Scientist: The target is a ribonucleoside-diphosphate reductase from a viral metagenome, possibly just one domain of it.

Target sequence: MDALPRERLPHTREGVTRKLCLAGHEAYVTVNAYPDGRVGEMFMTLVGESGTEAQMYANAALQAASIALQYGAPLRSFVEHWRGTHADVCGFTGDTAMPSATGMLDLLAQWLQREWPEQASGASLPPPEREDNDGQSTD

Starting binder: QSAAELFLEALDALPTARTKNTKKRKRARKMFKRARKQAKKEGNTPLAIAIQIFMRMFGLADDDDDEDDDEFLAAFLQ

Computed backbone of the complex, before any changes:
Amino acid sequence: MDALPRERLPHTREGVTRKLCLAGHEAYVTVNAYPDGRVGEMFMTLVGESGTEAQMYANAALQAASIALQYGAPLRSFVEHWRGTHADVCGFTGDTAMPSATGMLDLLAQWLQREWPEQASGASLPPPEREDNDGQSTD
Amino acid sequence: QSAAELFLEALDALPTARTKNTKKRKRARKMFKRARKQAKKEGNTPLAIAIQIFMRMFGLADDDDDEDDDEFLAAFLQ
């Protein structure tokens, strides 16, 4: 058990794209999951910020997180460190469930905690496996 | 021990943002540096870049110990 190979996502991927709004700025986040439901990659596009430094930092953060997830890193590692990060763009979101954020990564972390609560917060578990019955989901 | 294994161990050792422990953070920093060095040795550039980005995001980089980080990230952040 000496090597942890990178687990790439399949060529066709299941996921969601979520619009996040923060202080009048908009972003689209795409989160794709492995067939077993584990989050395996994330992208963020800041609306109207192509080629800016802000978009470059978002690309770096999400690309690094995606690589880490594919090596088995738990989603909570990024969520817990992104929660509360401060950025120039901060304030209100217009979403009563997540009314304010200290930055776009903080908002992303809040959303991830709501959508994948067991992966984004809680004890580190082995990969969610379809032990016993999932491998025999014919019953 | 592979770079990926060292990296996952470093992530596990890093205290969360809500738990500030300077001693644990210094230990985790050394573990991340080992993982990054091993990734470069293995030729695993994507993982080496990812580790370097995480060290910057988590506040684990400094000027003296991370000269390679600054050079690497400068190229990436262009």

Colleague: All structures and binding changes here are computed predictions for each variant, not measurements.

Scientist: What does Phe58Tyr do? The binder's Phe58, in helix 3, rests against the target's His81.

Colleague: It is predicted to weaken binding greatly. Tyrosine still reaches His81, so the contacts don't explain the drop. The added hydroxyl may be costly to bury without a partner.

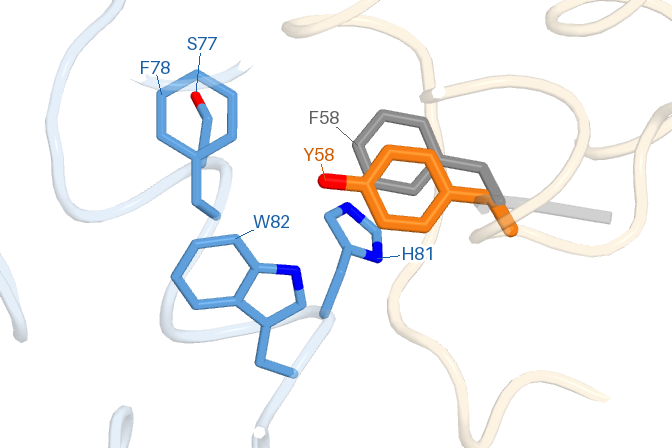
Phe58Tyr near the target's Ser77, Phe78, His81 and Trp82, with the old side chain gray, the new one orange and target residues blue. Dashes in these pictures mark polar contacts in a single prediction; the text counts only contacts that most of the models share.

Scientist: And replacing that same ring beside His81 through Phe58Gln?

Colleague: That variant is expected to be a far weaker binder than the parent, and it has no reliable placement on the target. Both replacements add polarity, which suggests the site prefers a purely nonpolar side chain.

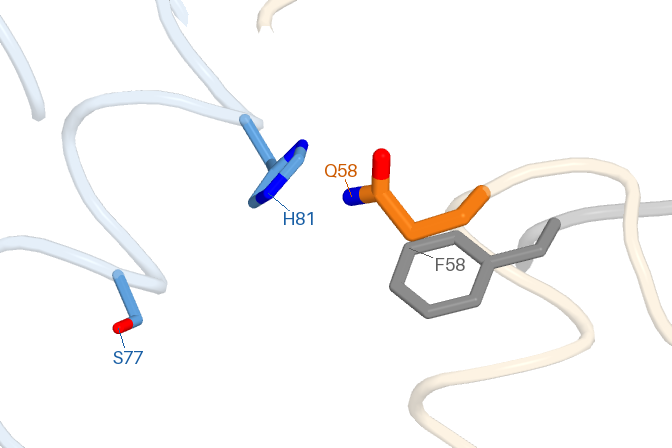
Phe58Gln with the target's Ser77 and His81.

Scientist: The binder's Leu11, in helix 1, only grazes the target's Ala73 and Ser77. What about Leu11Arg?

Colleague: The edit is expected to reduce affinity sharply. The binding arrangement becomes uncertain, perhaps because a long, charged side chain fits poorly at the edge of a largely nonpolar patch.

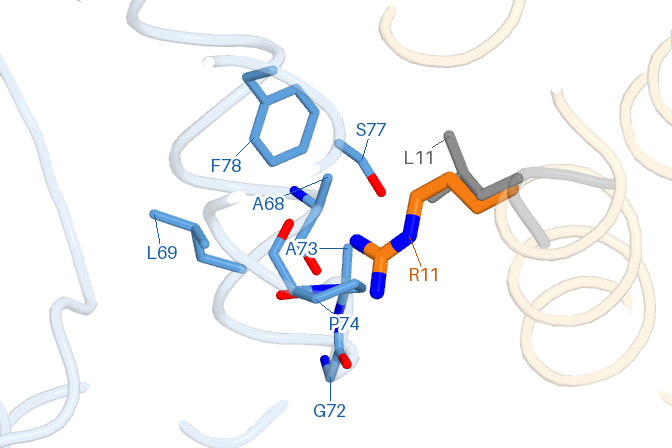
Leu11Arg, laid onto the parent's pose, near the target's Ala73, Ser77 and Phe78.

Scientist: How does Ala17Asn fare? That binder loop residue brushes the target's Glu80 and His81.

Colleague: Predicted binding is about the same, so the parent stays. Asparagine makes no lasting contact, and the alanine's light touch probably contributes little.

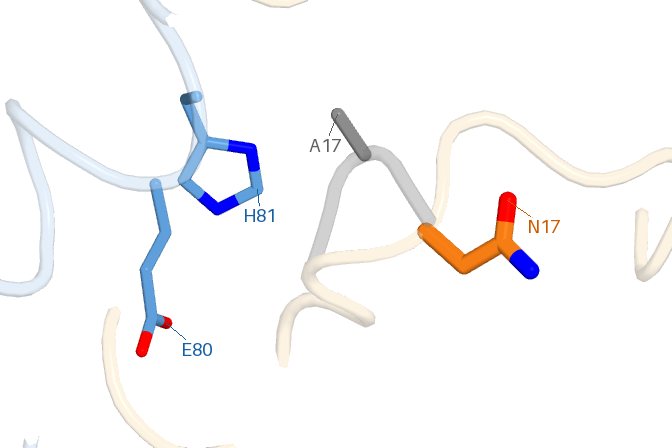
Ala17Asn with the target's Glu80 and His81.

Scientist: Take Leu8Ile, in helix 1. The leucine lies against the target's Leu4, Gly72 and Ala73.

Colleague: It is computed to be unfavorable. Isoleucine keeps Gly72 and Ala73 but loses Leu4, and the binder's Phe54 loses the target's Ala68. New contacts, from binder Leu11 to target Phe78 and binder Leu77 to target Met56, apparently don't compensate. Branching closer to the backbone may give the wrong shape here.

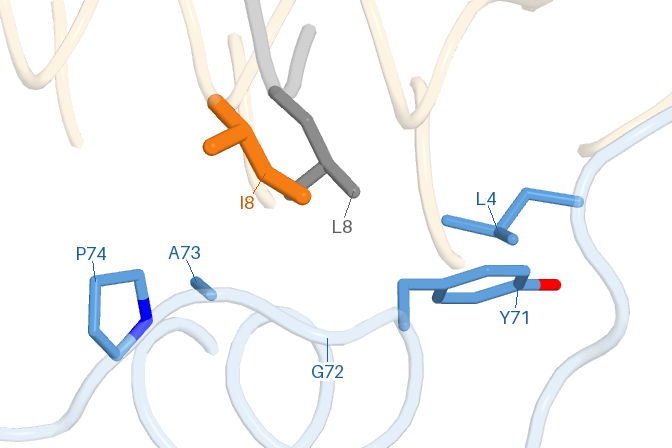
Leu8Ile near the target's Leu4, Gly72 and Ala73.

Scientist: In helix 3, the binder's Ala50 sits against the target's Ala64 and Ile67. What happens with Ala50Met?

Colleague: This variant is predicted to bind much more weakly, with no dependable docking arrangement. The helices probably approach too closely here to leave room for methionine.

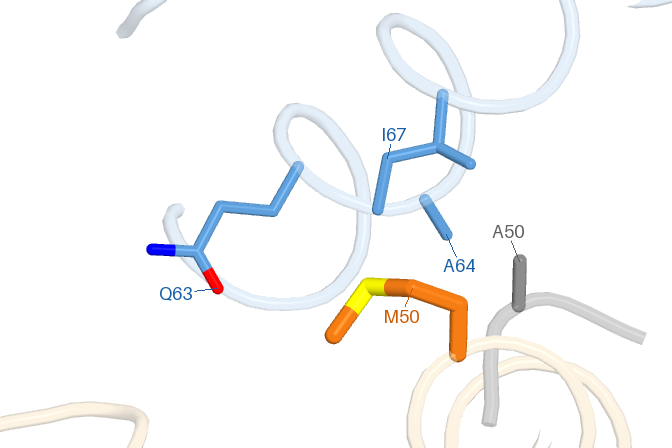
Ala50Met with the target's Gln63, Ala64 and Ile67.

Scientist: And Phe7Gln? That helix 1 ring covers the target's Ala68.

Colleague: A large loss of affinity is predicted, and the binder's position is again unclear. An exposed alanine offers a nonpolar surface that a ring can cover, and a polar amide is likely a poor substitute.

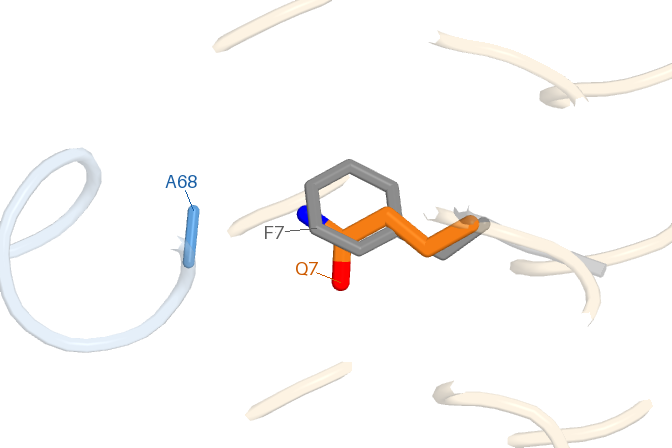
Phe7Gln, laid onto the parent's pose, with the target's Ala68.

Scientist: What about Ile53Val, where helix 3 meets the target's Ala60 and Ala64?

Colleague: It is expected to leave affinity essentially unchanged, and it isn't kept. Valine touches the same alanines, so isoleucine's extra carbon seems dispensable.

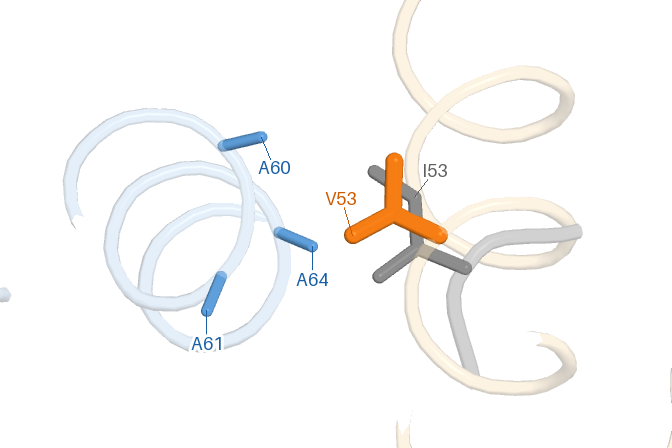
Ile53Val with the target's Ala60, Ala61 and Ala64.

Scientist: The binder's Pro46, early in helix 3, lightly contacts the target's Arg6 and Ile67. How does Pro46Asp do?

Colleague: It is predicted to strengthen binding, and this variant becomes the parent. Aspartate forms a salt bridge with Arg6, the likely source of the gain. Its negative charge also generally suits the start of a helix. Elsewhere, binder Leu77 picks up target Met56, while binder Thr16 loosens from target Glu80.

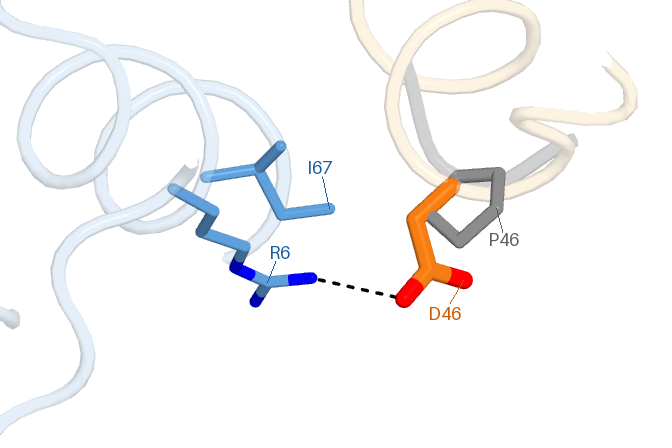
Pro46Asp with the target's Arg6 and Ile67.

Scientist: In helix 4, the binder's Phe76 leans on the target's Ala60 and Gln63. What does Phe76Leu change?

Colleague: Computed binding stays level with the parent's, so phenylalanine remains. Leucine meets the target's Met56 and Tyr57 instead, and the binder's Leu77 gives up Met56. One nonpolar contact seems to be traded for another of similar value.

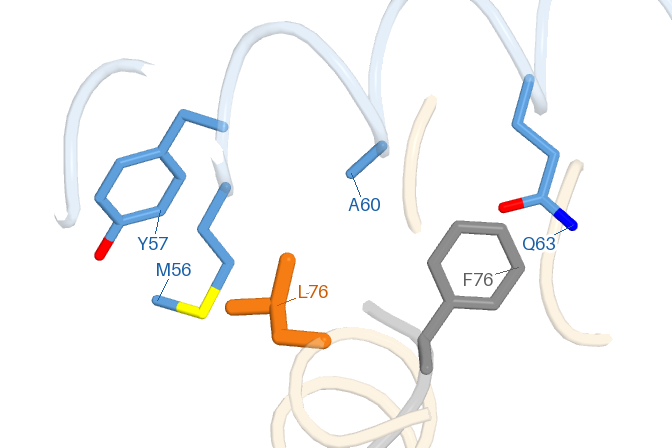
Phe76Leu with the target's Met56, Tyr57, Ala60 and Gln63.

Scientist: And Leu73Ile, in the same helix? The leucine has no persistent contact with the target.

Colleague: That is computed to be neutral and isn't adopted. Isoleucine doesn't engage the target either. The binder's Phe76 loses the target's Ala60 at no evident cost, hinting that helix 4 is peripheral.

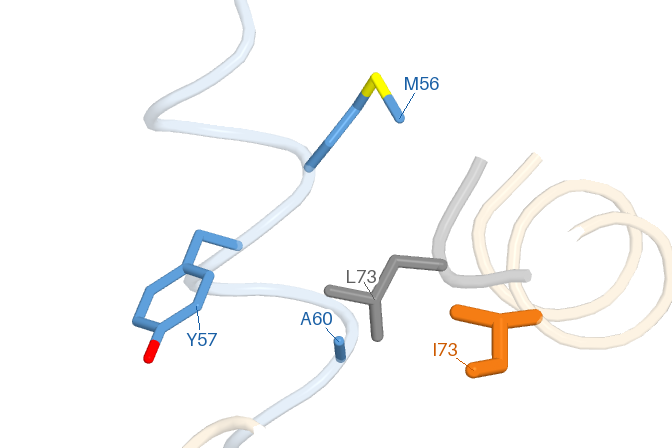
Leu73Ile near the target's Met56, Tyr57 and Ala60.

Scientist: Back in helix 3, the binder's Phe54 touches the target's Ala64, Ala65, Ala68 and Phe78. What about Phe54Ile?

Colleague: The edit is expected to enhance affinity, so it joins Asp46 in the parent. Isoleucine keeps only Ala64 and Phe78, and the binder shifts. Its Met57 gains a backbone hydrogen bond with the target's His81, and its Phe58 reaches the target's Phe78. Meanwhile, binder Leu14 leaves His81 and binder Phe76 leaves target Gln63. The smaller side chain may let helix 3 settle more snugly.

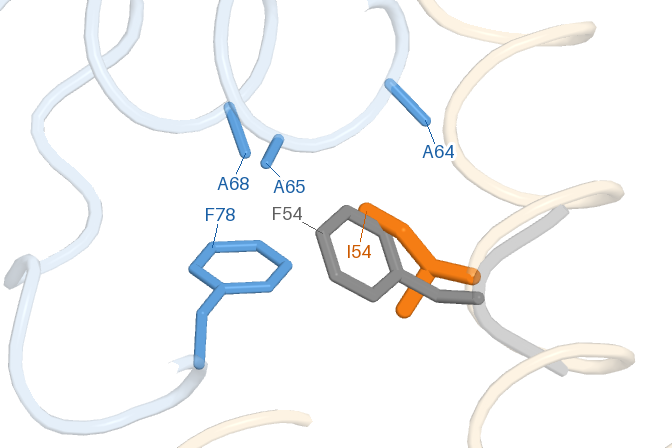
Phe54Ile with the target's Ala64, Ala65, Ala68 and Phe78.

Scientist: In this parent, the binder's loop residue Pro15 has no stable hold on the target. Does Pro15Ala matter?

Colleague: No appreciable change in binding is predicted, and proline stays. Alanine has no stable contact either, though the binder repositions and its Met57 meets the target's Phe78. The loop seems not to need proline's rigidity.

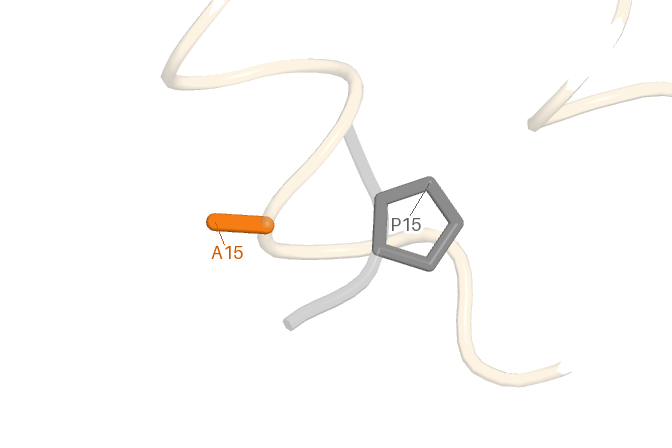
Pro15Ala, with the parent laid onto the variant's pose and no target residue close enough to draw.

Scientist: Next door, the binder's Thr16 skims the target's Glu80. How about Thr16Ser?

Colleague: It is expected to bind about as tightly as the parent, which stands. Serine skims the target's His81 instead. The binder's Leu14 and Ala17 settle against that histidine, while Met57 loses its hydrogen bond to it. These changes may offset each other.

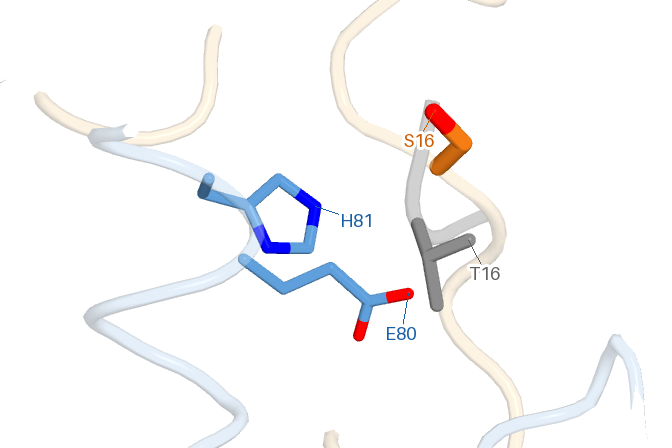
Thr16Ser with the target's Glu80 and His81.

Scientist: What comes of Asp70Tyr? The aspartate is in a binder loop, without a consistent target contact.

Colleague: Predicted affinity hardly moves, and the edit isn't carried forward. Tyrosine finds no steady partner either, so the position is probably too remote for its charge or size to matter.

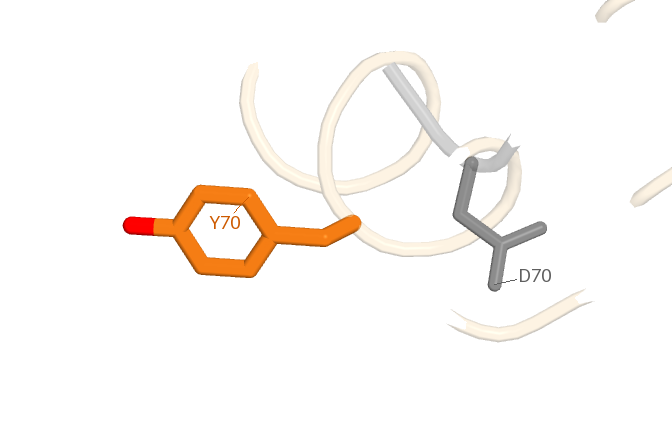
Asp70Tyr, with the parent laid onto the variant's pose and no target residue close enough to draw.

Scientist: And Arg18Gly? That binder loop arginine just reaches the target's Thr85.

Colleague: It is computed to be neither favorable nor unfavorable, so arginine stays. Glycine loses that touch. Again, the binder's Leu14 and Ala17 meet the target's His81 while Met57's hydrogen bond disappears, and binder Phe76 regains target Gln63. The arginine appears to add little.

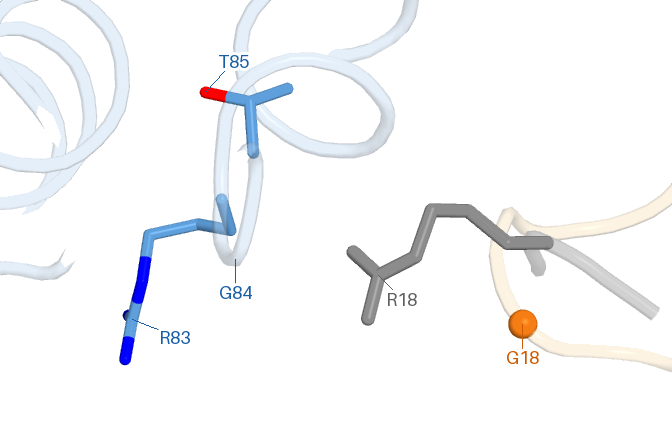
Arg18Gly with the target's Arg83, Gly84 and Thr85.

Scientist: Which design comes out best overall?

Colleague: The one carrying Pro46Asp+Phe54Ile. It is predicted to bind far more tightly than the starting binder, with a confidently modelled interface.

Final binder: QSAAELFLEALDALPTARTKNTKKRKRARKMFKRARKQAKKEGNTDLAIAIQIIMRMFGLADDDDDEDDDEFLAAFLQ

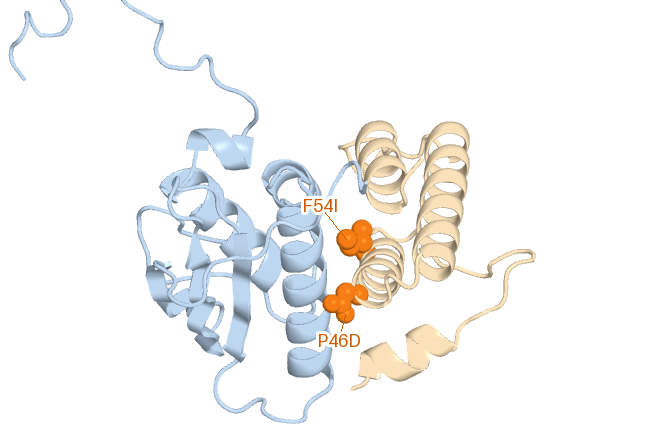
The final complex, with the target pale blue, the binder pale orange and the changed side chains, Asp46 and Ile54, as orange spheres.

Scientist: So what does this target want from a binder?

Colleague: The predictions favor close nonpolar packing from helices 1 and 3 against the target's alanine-rich helix and its neighbors. In helix 1, that means Phe7 over target Ala68, Leu8 against target Leu4, Gly72 and Ala73, and a nonpolar residue at 11.

Along helix 3, they favor a small residue at 50 facing target Ala64 and Ile67, isoleucine or valine at 53, and isoleucine over phenylalanine at 54. Phenylalanine suits 58, beside target Phe78 and His81. At the rim, aspartate at 46 pairs with target Arg6. The binder's Ala4, Asn44 and Leu47 also meet target Tyr71, and its Met57 meets target Ala61 and Trp82, though no variant tests those positions.

The things to avoid are polar or charged replacements at 7, 11 and 58, bulk at 50 and isoleucine at 8. The edits in binder loop 15–18 and at 70, 73 and 76 make little difference to predicted binding.